# Antibody substitutions against peptidoglycan recognition protein 1

The target is peptidoglycan recognition protein 1 from Euacanthomorphacea, possibly a single domain.

Target sequence (residues unprefixed): MDQKVNVVSRQQWGAADPKKKETLKSPAGKVVIHHTALPSCTGLAECKTRIASIQRGHMKERGFDDIGYNFLVGGDGTVYEGRGWGVVGAHAKGHNSDSLGIAFMGNFNNEAPSKEAIQSVKGLLQSGVSQSFIAPKFGLFGHRDLGKTECPGEKLYAAIQQLK

Starting Fv (heavy chain H: and light chain L:, each numbered sequentially): VH: EVQLVQSGAEVKKPGSSVKVSCKASGGNSDLYIISWVRQAPGQGLEWMGVIAPAYGYTNYAQKFQGRVTITADESTSTAYMELSSLRSEDTAVYYCARIQITENGSGYFAYWGQGTLVTVSS VL: NFMLTQPHSVSESPGKTVTISCTRSSGSILYNSVQWYQQRPGSAPTTVIYDDDKRPSGVPDRFSGSIDSSSNSASLTISGLKTEDEADYYCQSFENGIFGSVFGGGTKLTVL

Backbone model:
């Protein structure tokens, strides 16, 4: 209805239904940036296939109820709905109940994220605050800030400092 | 209990190819994420590559890029590793190993196949 | 990307304690968990430590793992050495999530 950041819905990319769903009790106090550590994708068809594969891997191999991230972003800046707004994710142990997980699709240890992806995430965060899904003074973190991991990759980690 | 059972030993000539199979059976026989690791005589473990069928993803160590192909058949719970353009230095025991994902989102090689000796000699 | 360096060999008497080091060449040892595998001659490796300091079911508590961030290294400690502990030991860490792996060069443990 209202104009929002364009998000490719679960229905549009062909998501499987979640096994179960838990709602966040309040606006997320944290946003956690990830990379998928898989090959990047740039176009709609390629990224829809990638996300469906990630969901299947998370549900089958990790035992998750759904894709672990709340949102994902492709190399052309297109944002894809994972678990969506207001849902508890499975992306950062000990932090899922008060955070949103956003994954850049790709491996960003040695390659920087695209400017389009960074700008889209900036817009997504602004939209999330405006809609009260994200607390106004939320903390922005890379996954490595909250757990023992190199995620979101060295180049992406450096880039997200610009979003503070 | 899941077991990873590999195909038998092979003797190959230089320049040929070898394809080793790794079948998951017993317990939870899903492949999940399978890596291939080799060990030349008297040497250490060397990671070759990985397949994650649910993700539709493969990744190879740089050293083997262009010579190794890792595939999987989920319907038979079998992974395969094919190494082409064999040389004498490819003589090794080839292992498959399945990752157990930990609560922290990391992993370890929880299940190993028995190993397949591939001997490359003229 | 990075290497894991282990001593080539260590030896110690039954009942004593041995420590095997694993030093990461670049990037912090804290970014990725360290695993330890035991391999007896003619056998496939088995896991003795995962996630730095955790033991799989069935591994005796005399096996322990630790991290020293100041030296960028991990250690496997085996106390109360038994002759059955004589094996090769490998540390391992991931490079690309769980989709890339690096092994240390291995350490031969002799129990005399």
């Amino acid at each position: 209805m209202d104009q929002k950041v364009n998000v490719v819905s679960r229905q549009q990319w062909g998501a499987a239904d979640p096994k179960k769903k838990e709602t966040l009790k309040s606006p997320a106090g944290k946003v956690v940036i990830h990379h998928t550590a898989l090959p990047s994708c740039t176009g709609l068809a390629e990224c829809k296939t990638r996300i469906a594969s990630i969901q299947r891997g998370h549900m089958k191999e990790r035992g998750f109820d759904d894709i672990g991230y709340n949102f994902l972003v492709g190399g052309d800046g297109t944002v894809y709905e994972g678990r969506g707004w207001g849902v508890v994710g499975a992306h950062a142990k000990g932090h899922n109940s008060d955070s949103l997980g956003i994954a850049f699709m790709g491996n960003f240890n040695n390659e920087a994220p695209s400017k389009e992806a960074i700008q889209s995430v900036k817009g997504l965060l602004q939209s999330g605050v405006s809609q009260s899904f994200i607390a106004p003074k939320f903390g922005l973190f890379g996954h490595r800030d909250l757990g023992k991991t190199e995620c979101p990759g060295e180049k992406l980690y450096a880039a997200i400092q610009q979003l503070k | 209990e899941v077991q990873l059972v590999q195909s038998g030993a092979e003797v190959k000539k230089p320049g040929s190819s070898v394809k080793v199979s790794c079948k998951a059976s017993g317990g939870n026989s899903d492949l999940y994420i399978i890596s291939w690791v080799r060990q030349a005589p008297g040497q250490g473990l060397e990671w070759m590559g990985v397949i994650a069928p649910a993700y539709g993803y493969t990744n190879y160590a740089q050293k083997f890029q262009g010579r190794v192909t890792i595939t999987a058949d989920e319907s038979t719970s079998t992974a395969y590793m094919e190494l082409s353009s064999l040389r004498s230095e490819d003589t090794a025991v080839y292992y498959c190993a399945r990752i157990q994902i930990t609560e922290n989102g990391s992993g370890y090689f929880a299940y190993w196949g028995q190993g397949t000796l591939v001997t490359v000699s003229s | 990307n990075f290497m894991l360096t282990q001593p080539h060999s260590v030896s110690e008497s039954p009942g004593k304690t041995v420590t095997i080091s694993c030093t990461r060449s670049s990037g912090s040892i804290l970014y990725n968990s360290v695993q330890w595998y035991q391999q007896r001659p003619g056998s496939a490796p088995t896991t003795v430590i995962y996630d730095d300091d955790k033991r799989p079911s069935g591994v005796p508590d005399r096996f322990s793992g630790s991290i020293d961030s100041s030296s960028n290294s991990a250690s496997l400690t085996i106390s109360g050495l038994k002759t059955e502990d004589e094996a090769d030991y490998y540390c391992q860490s991931f490079e690309n999530g769980i989709f890339g792996s690096v092994f240390g060069g291995g350490t031969k443990l002799t129990v005399l």

All structures and binding effects here are computed, not measured.

## Y to H at position H:55, L to K at position L:30

What do histidine in CDR-H2 and lysine in CDR-L1 do together? They are predicted to be deleterious, so the start remains the parent. Neither antibody is placed reliably on the target, so contacts cannot say why.

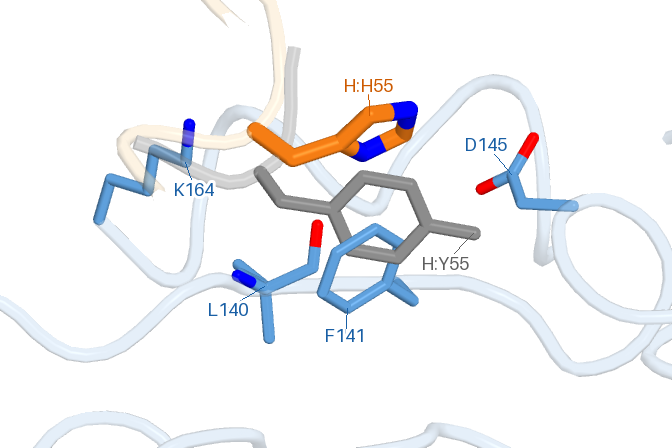
Y to H at H:55 near L140, F141, D145 and K164, with the parent laid onto the candidate's pose (old side chain gray, new orange, target blue). Each close-up shows one of several predicted models, with close polar atoms joined by dashes; the discussion ignores those that don't recur across predictions.

## N to R at position L:32

Does arginine suit this CDR-L1 site? Predicted affinity is lower. The binding geometry is again too uncertain to interpret.

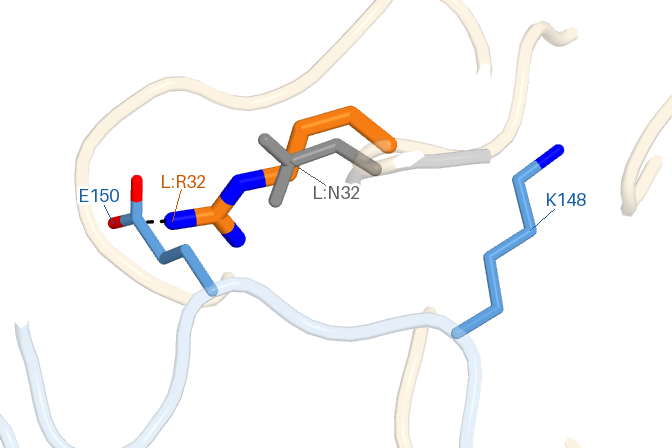
N to R at L:32, with K148 and E150.

## I to E at position H:101, Y to H at position L:31

How does glutamate in CDR-H3 fare alongside histidine in CDR-L1? The pair is predicted to be neutral and is not kept. There are no dependable contacts to compare.

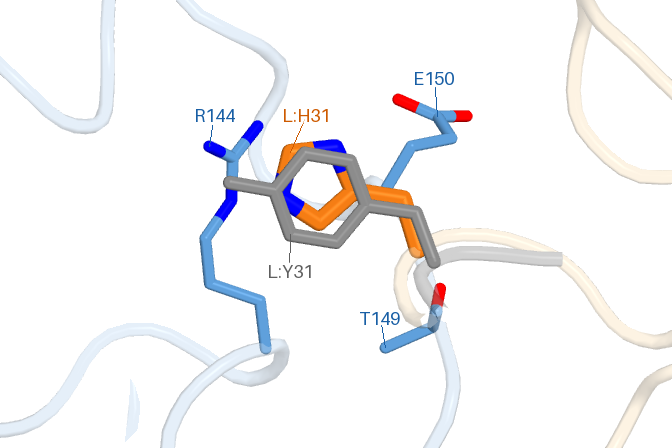
Y to H at L:31, with R144, T149 and E150.

## Y to G at position H:32

What if this CDR-H1 side chain disappears? The candidate is predicted to bind far more tightly and becomes the parent. The complex now has a credible geometry, although H:G32 only grazes E61. Perhaps the bulky tyrosine keeps neighboring loops from settling against the target.

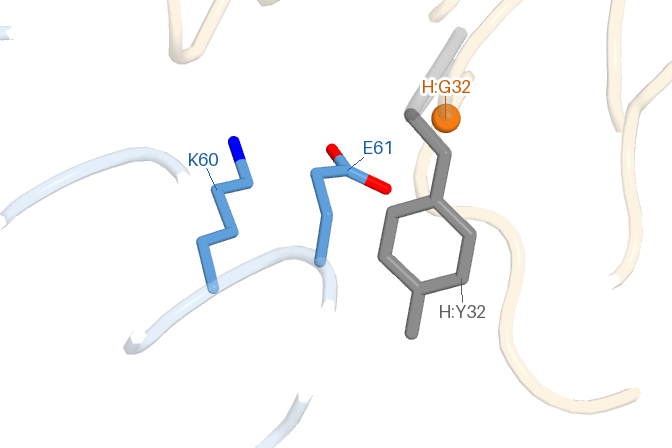
Y to G at H:32, with K60 and E61.

## A to Y at position H:54, F to V at position L:99

Can CDR-H2 gain a ring while CDR-L3 loses one? This is predicted to destabilize the complex greatly. H:A54 rests against helical residues R56, K60 and E61. Tyrosine adds a backbone hydrogen bond to R56 but loses E61, as does H:Y55, and the salt bridge from H:E74 to K60 breaks. Meanwhile, L:V99 gives up phenylalanine's packing against L38 and merely brushes A37. Either substitution could be responsible.

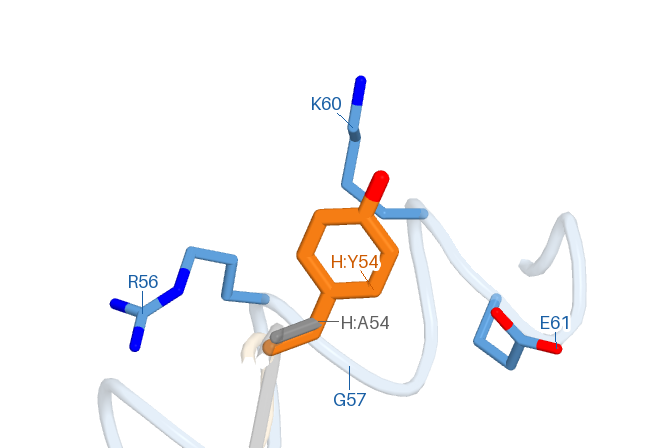
A to Y at H:54, with R56, G57, K60 and E61.

## Y to N at position L:31, N to D at position L:32

Would a small amide and an acid serve CDR-L1? Predicted affinity is much lower. L:N31 loses tyrosine's packing against R144 and T149 and its backbone hydrogen bond with E150. L:D32 still lies against E150, where the two acids may repel.

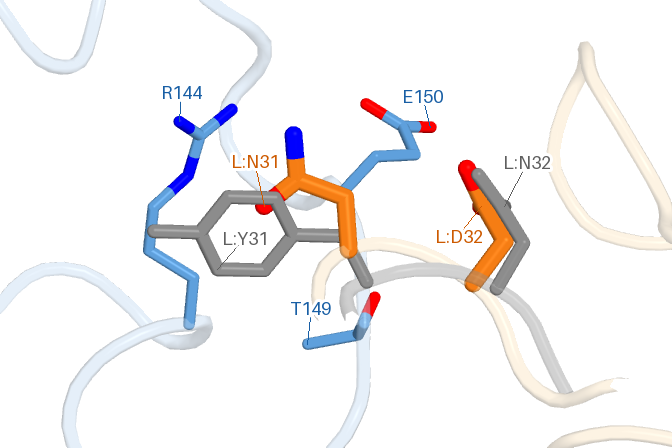
Y to N at L:31 and N to D at L:32, with R144, T149 and E150.

## Y to Q at position L:31, F to V at position L:99

What happens when glutamine and valine replace two light-chain rings? The candidate is predicted to bind far more weakly. It can no longer be positioned reliably, possibly because it lacks both tyrosine's packing against R144, T149 and E150 and phenylalanine's against L38.

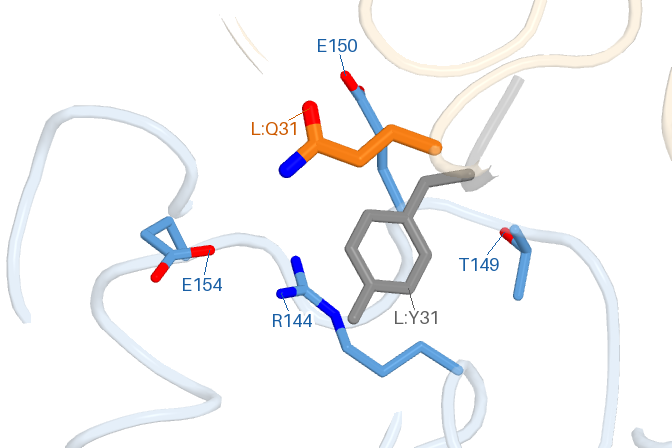
Y to Q at L:31, laid onto the parent's pose, with R144, T149, E150 and E154.

## P to W at position H:53, A to Q at position H:54

Do larger side chains suit CDR-H2? These are predicted to be strongly deleterious. Proline skims R56, whereas tryptophan finds no consistent partner. H:Q54 keeps alanine's packing and hydrogen-bonds to R56, but H:E74 loses its salt bridge with K60. Added bulk or the missing proline may shift the loop.

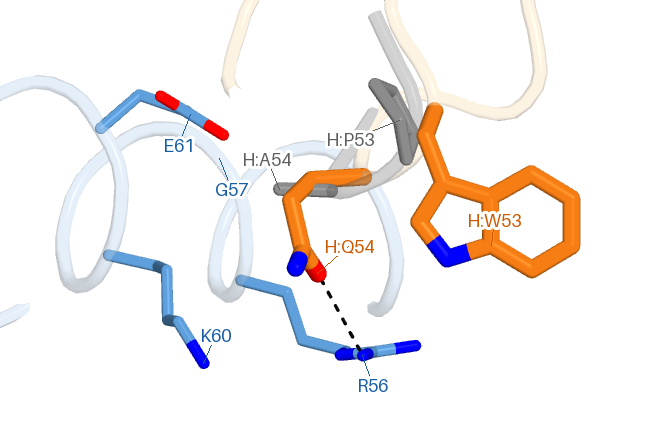
P to W at H:53 and A to Q at H:54, with R56, G57, K60 and E61.

## G to L at position H:105, F to L at position L:99

How about a leucine in each CDR3? Predicted affinity is far lower. H:L105 trades glycine's faint contact with R62 for packing against F64, while L:L99 hardly reaches L38. The phenylalanine ring may matter, though losing glycine's flexibility could also contribute.

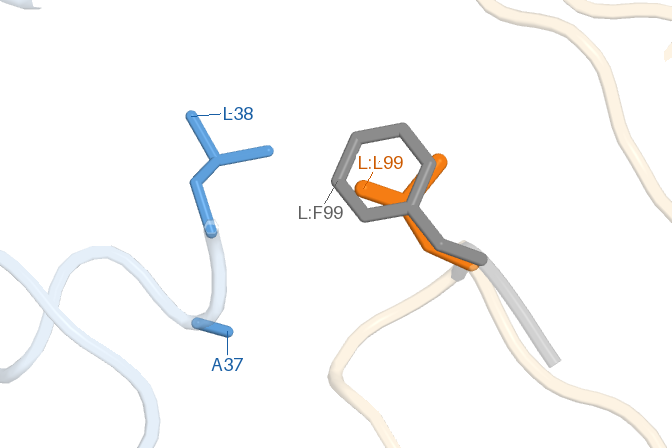
F to L at L:99, with A37 and L38.

## Y to R at position L:31, E to Y at position L:95

What follows from arginine in CDR-L1 and tyrosine in CDR-L3? The pair is predicted to stabilize the complex and is carried forward. L:R31 loses T149 but keeps tyrosine's contacts with R144 and E150, despite sharing a positive charge with R144. L:Y95 grazes E150, whereas glutamate has no lasting contact.

Elsewhere, H:N104 gains a hydrogen bond to K93 and L:N96 a backbone hydrogen bond to E150, while L:N32 stops packing against E150. A more positive light chain may suit that target acid.

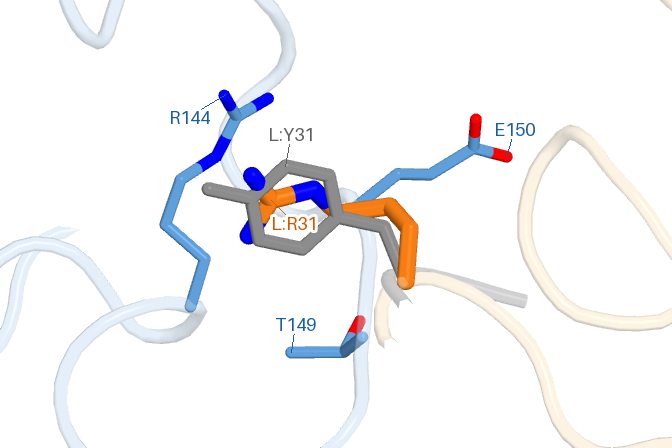
Y to R at L:31, with R144, T149 and E150.

## Y to H at position L:95

Does the type of ring matter here? Histidine is predicted to be neutral, so tyrosine stays. Both only brush E150, suggesting little direct contribution.

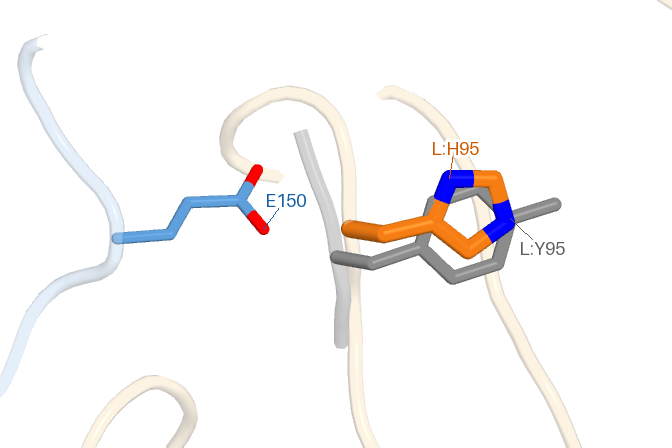
Y to H at L:95, with E150.

## S to Y at position L:33, N to D at position L:96

What do a CDR-L1 ring and a CDR-L3 acid bring? They are predicted to be beneficial, and this candidate becomes the parent. L:Y33 lies against K148, which serine scarcely reaches. L:D96 preserves asparagine's hydrogen bonds to N107, N109 and E150, despite the like charge of E150. L:R31 gains a hydrogen bond to the R144 backbone, and L:N32 packs against E150 again. The added packing plausibly helps, but neither substitution is tested alone.

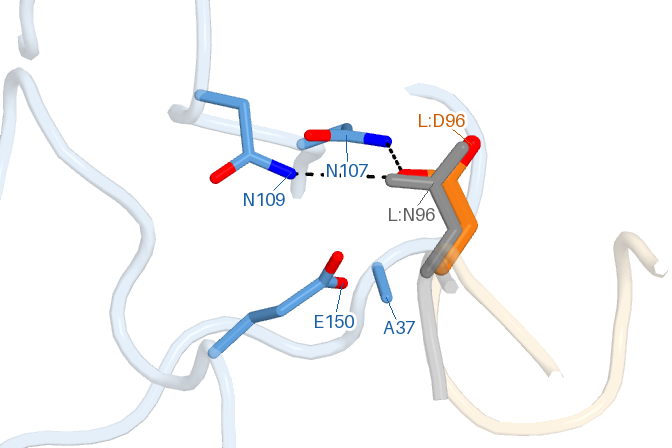
N to D at L:96, with A37, N107, N109 and E150.

## Y to P at position H:57, Y to F at position L:33

Can proline and phenylalanine stand in for two tyrosines? The candidate is predicted to bind more weakly. L:F33 still packs against K148, but proline in CDR-H2 gives up most contact with L38 and P39, the likelier cause.

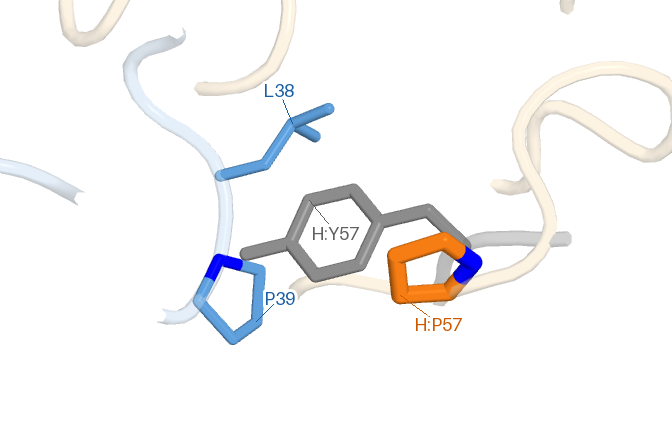
Y to P at H:57, with L38 and P39.

## R to Q at position L:31, Y to D at position L:33

How does CDR-L1 fare with glutamine and aspartate? They are predicted to destabilize the complex. L:D33 exchanges ring packing for a salt bridge with K148. L:Q31 keeps the backbone hydrogen bond with E150 but loses R144 and T149. L:I29 also loses its backbone hydrogen bond to K148, and L:N32 its packing against E150. The salt bridge apparently cannot repay these losses.

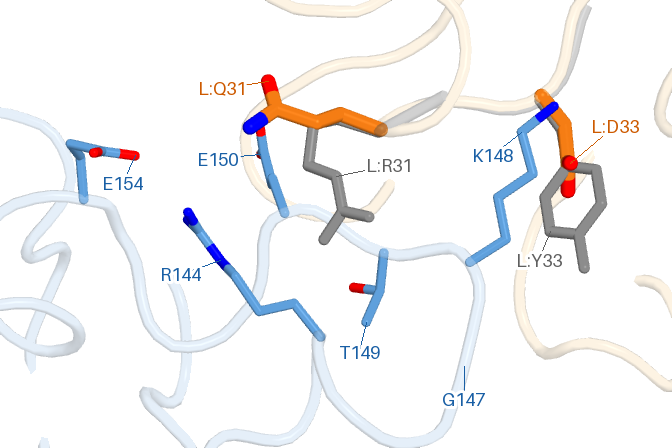
R to Q at L:31 and Y to D at L:33, with R144, K148, T149 and E150.

## N to Q at position H:104

What does a longer amide do in CDR-H3? Predicted affinity is about the same, and asparagine stays. Packing against K93 replaces a hydrogen bond to it, seemingly an even trade.

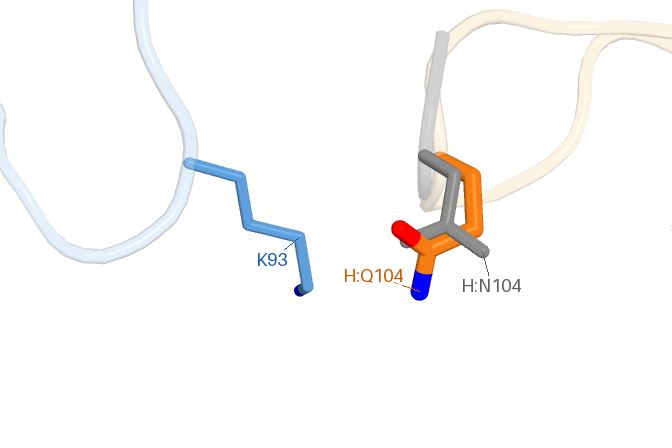
N to Q at H:104, with K93.

## Y to R at position H:57, Y to H at position L:33

Could arginine and histidine fill these tyrosine sites? The pair is predicted to be deleterious. H:R57 still packs against L38 and P39, and L:H33 against K148, so their own contacts explain little. L:R31 loses its hydrogen bond to the R144 backbone, which may contribute.

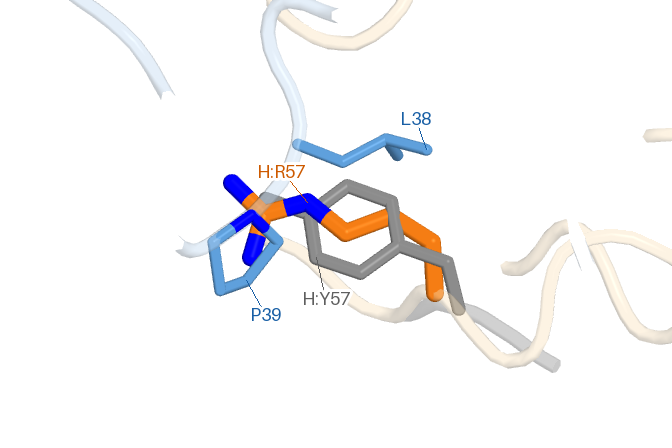
Y to R at H:57, with L38 and P39.

## L to G at position L:30, N to Q at position L:32

What if CDR-L1 takes a glycine and a longer amide? The effect is predicted to be neutral, leaving the parent unchanged. Either residue at L:30 only skims K148. L:Q32 trades asparagine's hydrogen bond and packing with E150 for glancing contacts with K148 and E150, and L:I29 loses its backbone hydrogen bond to K148. Why these losses are tolerated is unclear.

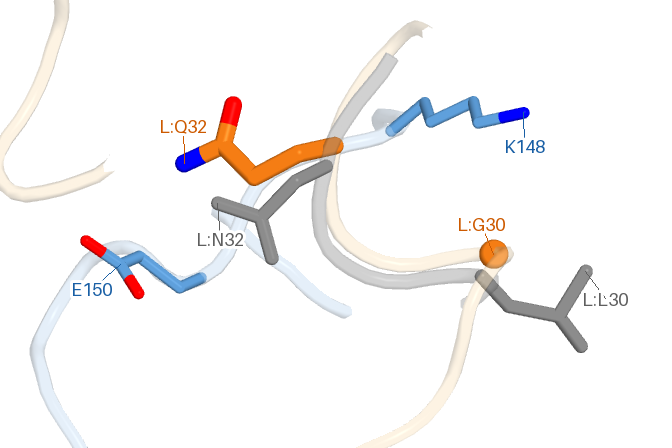
L to G at L:30 and N to Q at L:32, with K148 and E150.

## What this target wants from a binder

The best design carries H:G32, L:R31, L:Y33, L:Y95 and L:D96, and is predicted to bind far more tightly than the start.

Its sequence: VH: EVQLVQSGAEVKKPGSSVKVSCKASGGNSDLGIISWVRQAPGQGLEWMGVIAPAYGYTNYAQKFQGRVTITADESTSTAYMELSSLRSEDTAVYYCARIQITENGSGYFAYWGQGTLVTVSS VL: NFMLTQPHSVSESPGKTVTISCTRSSGSILRNYVQWYQQRPGSAPTTVIYDDDKRPSGVPDRFSGSIDSSSNSASLTISGLKTEDEADYYCQSFYDGIFGSVFGGGTKLTVL

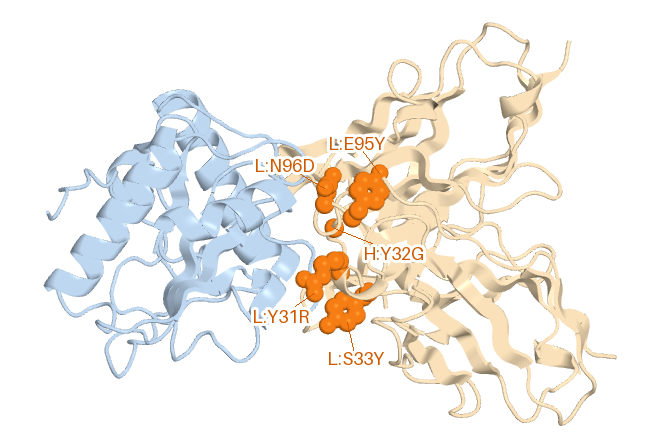
The final complex, with the target pale blue, the antibody pale orange and side chains that differ from the start as orange spheres.

Along the target's helix from R56 to R62, the predictions favor glycine at H:32, the only substitution with a large gain on its own, and small alanine at H:54. Around them, H:I33, H:Y55 and H:I101 supply aliphatic and aromatic packing. The nonpolar L38 appears to prefer rings at H:57 and L:99.

The target's lysines pair with acids: K60 with framework H:E74, K93 with H:E103, and K148 with L:D52. From R144 to E150, the favored arrangement has arginine at L:31 and tyrosine at L:33, supported by backbone hydrogen bonds, while a short polar side chain at L:96 reaches N107 and N109. Positions L:30, L:95 and H:104 tolerate the alternatives tried on the well-defined complex.

The predictions argue against bulk at H:53 and H:54, smaller aliphatic residues at L:99, amides at L:31 and replacing H:Y57, although each warning rests on paired substitutions. They also discourage gaining one hydrogen bond or salt bridge at the expense of the surrounding contacts.